# Editing a minibinder against a DUF2750 domain-containing protein

The target is a DUF2750 domain-containing protein from Chitinophagaceae.

Target sequence: MRITEKEIENVLKLDPFERYKYLIKRVADTQVMYALKLGSEWAIADIDENKVFSIWSAREFALLNATGVWETYDAVEINLDFFEKAIMPLLESNGFLLNVFSINNRSGFVVELDEFIRDLNDELRNYE

Starting binder: MPYNITEEEIRELRKKLRLARTYADGDREILKKVLEYGLKRHAGLDVDKDSEEADEILDELEKE

Backbone model:
């Protein structure tokens, strides 16, 4: 476990856009993100006529959201290579948006794949 | 509308703001952050979320 209880408490107080910026920084730093999966099925939600793929910056945050219809889902680590080779094609072929860091049965910041990739690449340049 | 924002850019911004209503829960400060983000990404404009221009743009985008 890499994230402390104090960090969890602080991040959960942020508004959705600030959690998005936090996630971008964490993913650029650690090279991994987290999603929920049951067997071969990724957790997909419906928000305002869009289907969305949900991601979090840490396993602990993903597990906090394994509730309701996702109660039996597992938190799965996604490194950037797997994201590029498997997740990006999935999002593109289905027209899914990204739901970044949802909590308390509320959506997080909803972003298009292009926008997420641009923001992540901008942040990754800080680690060169 | 301050700035010359195309009809396509307005459509994209309105879509982004509609999506934001699902997570902003009426919080205008969150909507202004999303607008600032969207203006930069879709229109290439650097408009401070706390400016009068940002307020005017947000009010205009919420009209029909």
């Amino acid at each position: 476990m890499r994230i402390t209880e104090k960090e969890i408490e602080n991040v959960l107080k942020l508004d959705p856009f600030e959690r998005y910026k936090y996630l971008i920084k964490r993913v650029a730093d650690t090279q991994v993100m987290y999603a929920l999966k049951l067997g071969s099925e990724w957790a997909i939600a419906d928000i305002d006529e869009n289907k969305v793929f949900s991601i979090w910056s840490a396993r602990e945050f993903a597990l906090l959201n394994a509730t309701g219809v996702w109660e039996t889902y597992d938190a799965v680590e996604i490194n950037l290579d797997f994201f590029e080779k498997a997740i990006m094609p999935l999002l593109e072929s289905n027209g899914f948006l990204l739901n970044v860091f949802s909590i308390n049965n509320r959506s997080g910041f909803v972003v298009e794949l292009d926008e997420f990739i641009r923001d992540l690449n901008d942040e990754l340049r800080n680690y060169e | 509308m301050p700035y010359n924002i195309t009809e396509e850019e307005i459509r994209e911004l309105r879509k982004k703001l509609r999506l934001a209503r699902t997570y902003a829960d009426g919080d205008r400060e969150i909507l202004k952050k999303v607008l600032e983000y969207g203006l930069k990404r879709h229109a290439g404009l650097d408009v401070d979320k706390d400016s009068e221009e940002a307020d005017e743009i947000l009010d205009e985008l919420e009209k029909e």

All structures and binding outcomes here are computed, and none was measured experimentally.

## Round 1: Y23L + Y37Q

Binder Y23, in helix 1, rests against target P16, G108, F109 and V110. Y37, in helix 2, contacts target F17 and F109 and hydrogen-bonds to D119. With both edits, predicted binding is greatly diminished. The variant has no reliable placement, suggesting that at least one tyrosine anchors the binder.

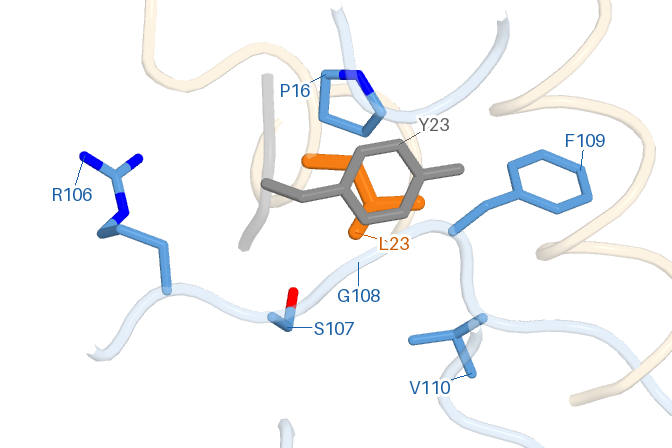
Y23L, overlaid on the earlier pose, near target P16 and G108–V110, with the old side chain gray, the new orange and target residues blue. Dashes in these pictures mark polar contacts in a single prediction; only those that persist from model to model count as bonds in the text.

## Round 2: L19F

Binder L19, in helix 1, touches target V110. The variant is predicted to bind more tightly and becomes the running best. F19 also reaches target I47, D48, N50 and L97, so the ring probably covers a largely hydrophobic patch better than leucine does.

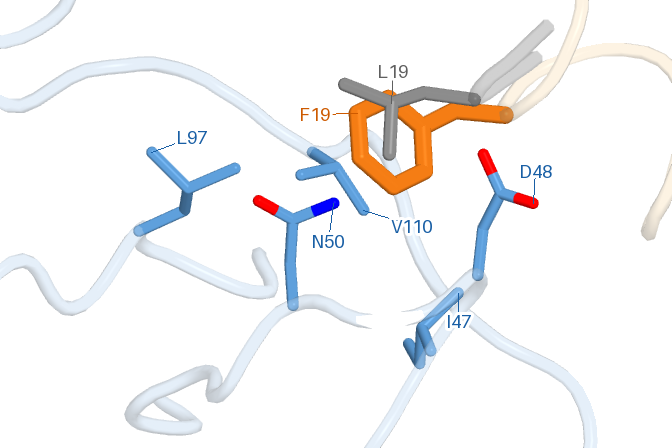
L19F with target I47, D48, N50, L97 and V110.

## Round 3: R18E

Binder R18, in helix 1, forms a salt bridge with target D48. The model says R18E weakens the interface. Glutamate puts a negative charge beside D48, likely turning attraction into repulsion.

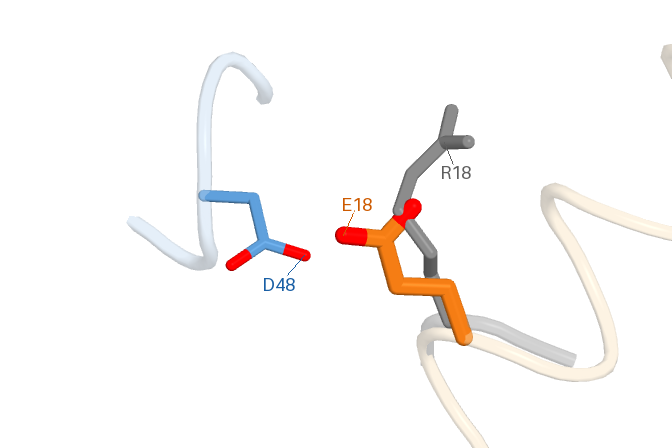
R18E with target D48.

## Round 4: F19L + D25E

Binder F19 spans the patch around target I47, L97 and V110, while loop residue D25 pairs with target R106. Grafting these edits onto the running best loosens its predicted grip. E25 keeps the salt bridge, but L19 retains only L97 and V110. Given round 2, losing the ring is the likelier cause.

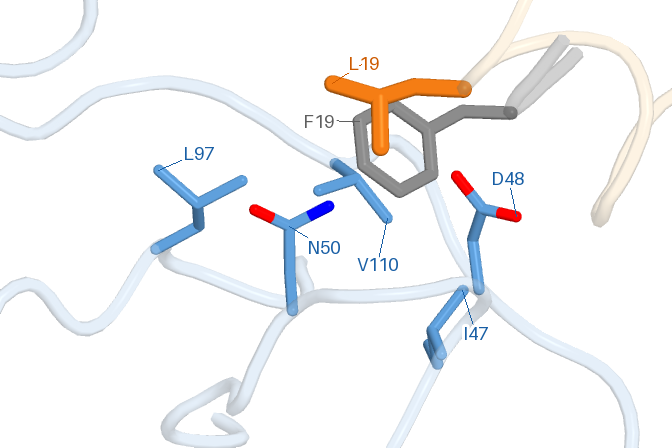
F19L with target I47, D48, N50, L97 and V110.

## Round 5: K15Y

Binder K15, in helix 1, grazes target N50 and L97. K15Y appears to compromise predicted binding. Y15 hydrogen-bonds to N50, but binder F19 loses contact with target D48, and binder K16 loses its hydrogen bond to the target V110 backbone. The bulky ring may unsettle its neighbors.

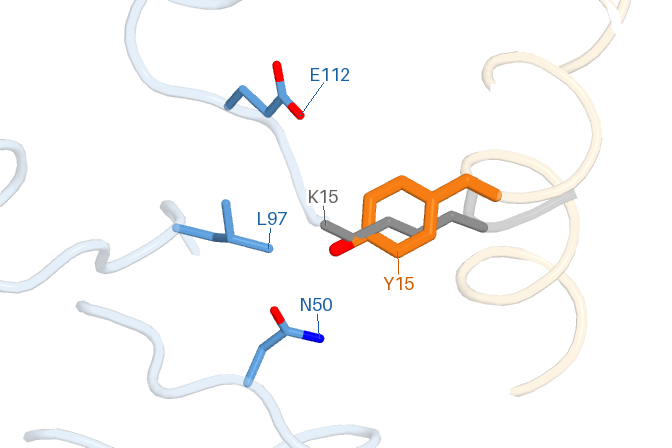
K15Y with target N50, L97 and E112.

## Round 6: E12K + R41A + E62M

Binder E12, in helix 1, sits near the like-charged target E112. R41, in helix 2, pairs with target D119 and D122 but lies against the positive R118. E62, in helix 3, has no lasting contact. The model expects binding to rise, and all three edits carry forward.

K12 and M62 make no persistent contact, A41 brushes target E115 and R118, and binder K15 now hydrogen-bonds to target N50. Relieving charge repulsion may outweigh the lost salt bridges, though no edit is tested alone.

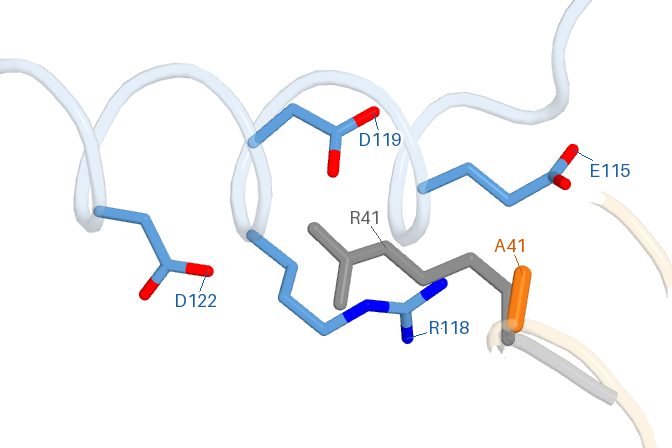
R41A with target E115, R118, D119 and D122.

## Round 7: K15I + F19W + K33R

Binder K15 hydrogen-bonds to target N50, and F19 covers the adjoining patch. K33, in helix 2, pairs with target D15 and E18 and touches F17. With these edits, modelled binding is sharply reduced.

R33 preserves the lysine's contacts, but I15 disengages, and W19 gives up N50 and L97 while hydrogen-bonding to D48. The salt bridge between binder D25 and target R106 also disappears. Tryptophan may be too large, although the edits cannot be separated.

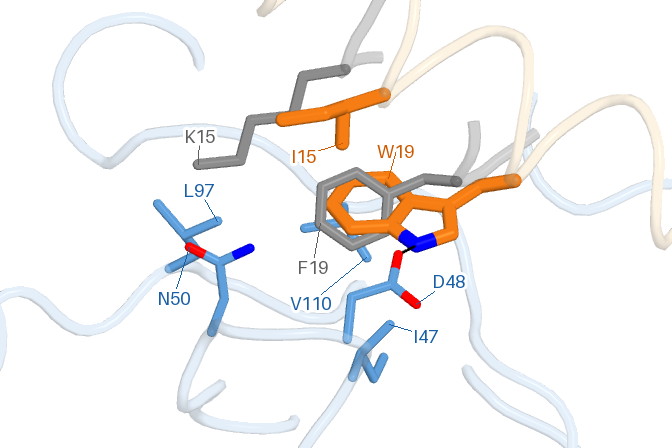
F19W + K15I with target I47, D48, N50, L97 and V110.

## Round 8: R11E + H42V

Binder R11, in helix 1, has no stable target contact, while H42, in helix 2, hydrogen-bonds to target E115. The variant is predicted to bind more tightly and becomes the running best. E11 stays clear of the target, V42 only skims E115, and binder A41 settles against E115. These contacts do not explain the gain.

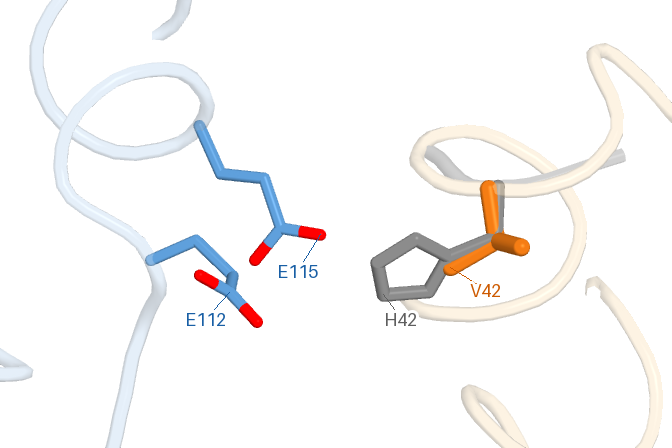
H42V with target E112 and E115.

## Round 9: Y23H + Y37F

Binder Y23 now rests on target P16. Y37 lies against target F17, Y20 and F109 and hydrogen-bonds to D119. The model says the edits greatly weaken the interface, and it finds no dependable binding pose. The missing hydroxyl at 37, the smaller and more polar ring at 23, or both could be responsible.

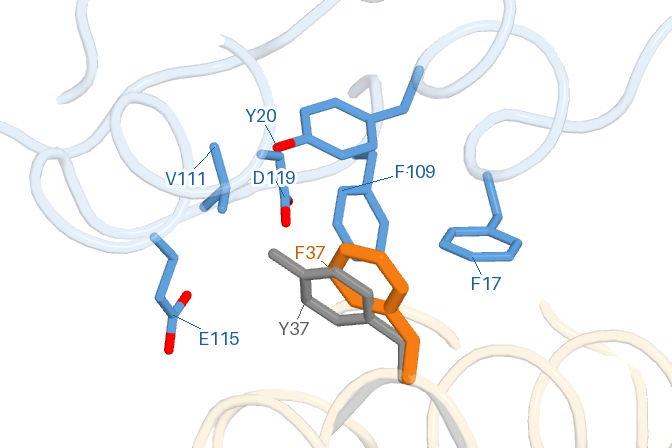
Y37F, overlaid on the earlier pose, with target F17, Y20, F109 and D119.

## Round 10: F19S + Y23W + A41K

Binder F19 covers the target's L97 patch, and Y23 touches target P16. A41 contacts target E115, and its backbone hydrogen-bonds to R118. Adding these edits severely loosens the predicted grip, leaving the binder's placement uncertain. Serine probably uncovers the patch, tryptophan may crowd P16, and lysine could be repelled by R118, but their separate effects are unknown.

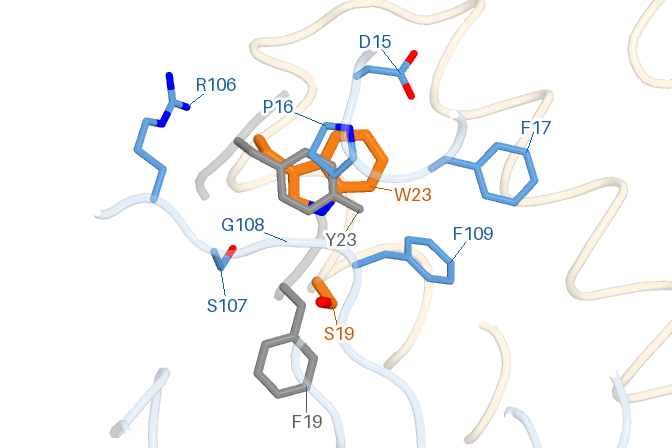
Y23W + F19S with target P16, F17 and R106–F109.

## Round 11: Y37I

Binder Y37 meets target F17, Y20, F109 and D119. Y37I appears to compromise predicted binding heavily, and no trustworthy pose emerges. This single edit shows how much the modelled interface depends on Y37. Isoleucine is hydrophobic but lacks the flat ring and hydroxyl that likely suit an aromatic cluster bordered by aspartate.

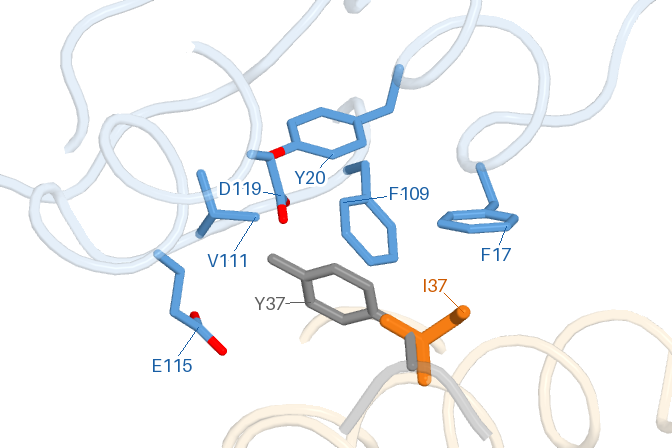
Y37I with target F17, Y20, F109 and D119.

## Round 12: F19K + Y23L + Y37L

Binder F19, Y23 and Y37 sit against the target's L97 patch, P16 and aromatic cluster, respectively. The model expects binding to fall steeply and cannot place the variant reliably. Given round 11, losing Y37 alone might suffice.

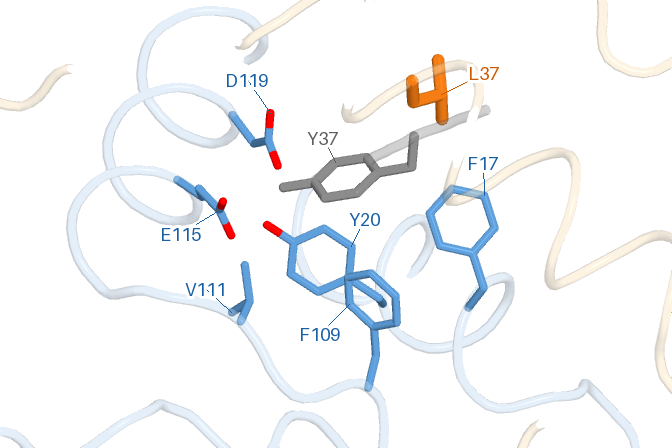
Y37L, overlaid on the earlier pose, with target F17, Y20, F109 and D119.

## Round 13: F19R + K33Q

Binder F19 covers its patch, and K33 forms salt bridges with target D15 and E18. With both edits, predicted binding is much diminished. R19 hydrogen-bonds to target N50 and touches L97 but loses I47, D48 and V110. Q33 keeps F17 and hydrogen-bonds to D15. Hydrogen bonds probably cannot replace the lost hydrophobic cover and charge pairing.

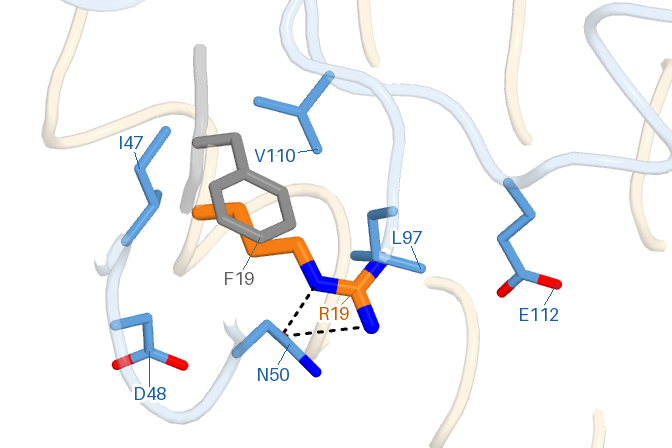
F19R with target I47, D48, N50, L97 and V110.

## Round 14: V34F + A41L

In helix 2, binder V34 touches target F109, and A41 sits against target E115. The variant is predicted to bind far more loosely. Despite its size, F34 only grazes F109, while L41 contacts E115 and R118. Binder K33 loses contact with target F17, so the added bulk may shift the helix.

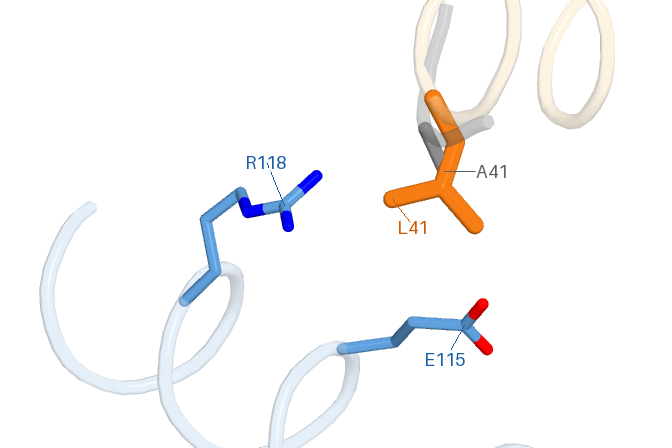
A41L with target E115 and R118.

## Round 15: F19Q

Binder F19 contacts target I47, D48, N50, L97 and V110. The model says F19Q greatly weakens the interface. Q19 keeps only V110 and hydrogen-bonds to the target G108 backbone, while binder K15, R18 and T22 lose polar contacts. The ring likely both covers the patch and positions helix 1.

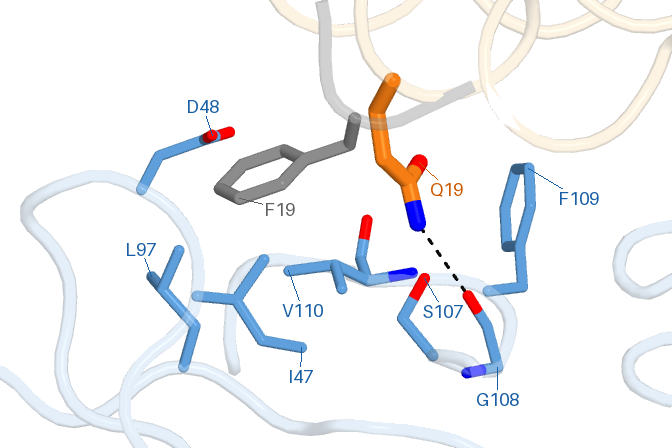
F19Q with target I47, L97, G108 and V110.

## Round 16: Y23F + K33L

Binder Y23 touches target P16, and K33 pairs with target D15 and E18 alongside F17. Grafting these edits onto the running best greatly loosens its predicted grip. F23 keeps P16 and adds target F109, whereas L33 retains only F17. The lost salt bridges are the likelier cause, though the tyrosine hydroxyl may also matter.

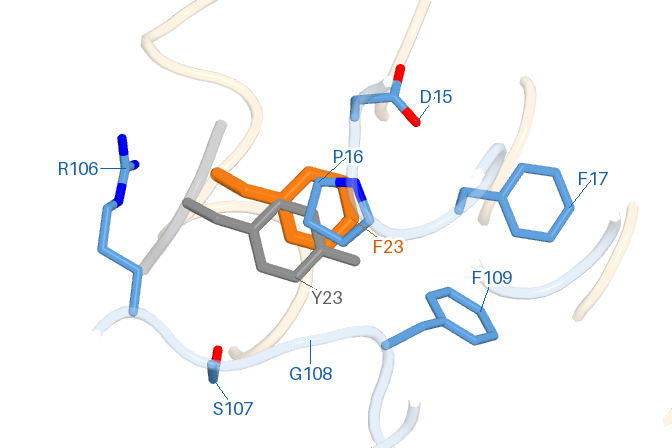
Y23F with target P16, F17 and F109.

## The final design

The best design overall comes from round 8 and carries R11E + E12K + L19F + R41A + H42V + E62M. It is predicted to bind far better than the starting binder, through a confidently modelled interface.

Final sequence: MPYNITEEEIEKLRKKLRFARTYADGDREILKKVLEYGLKAVAGLDVDKDSEEADEILDELMKE

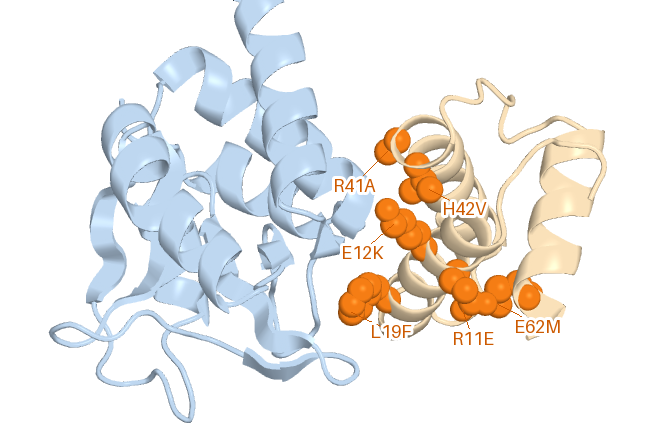
The final complex, with the target pale blue, the binder pale orange and side chains that differ from the start as orange spheres.

## What this target wants

The predictions favor two aromatic anchors on the binder: phenylalanine at 19, covering target I47, L97 and V110, and tyrosine at 37, meeting target F17, Y20 and F109 while hydrogen-bonding to D119. They also favor keeping Y23 against target P16, although it is never edited alone.

Around these anchors, the model prefers complementary charges: binder R18 with target D48 and, on evidence from combined edits, binder K33 with target D15 and E18. The final design also pairs binder K16 with target E115 and binder D25 with target R106. Small side chains appear to suit binder positions 34 and 41.

The predictions argue against an acid facing target D48, tyrosine at binder position 15, and smaller or polar replacements for either anchor.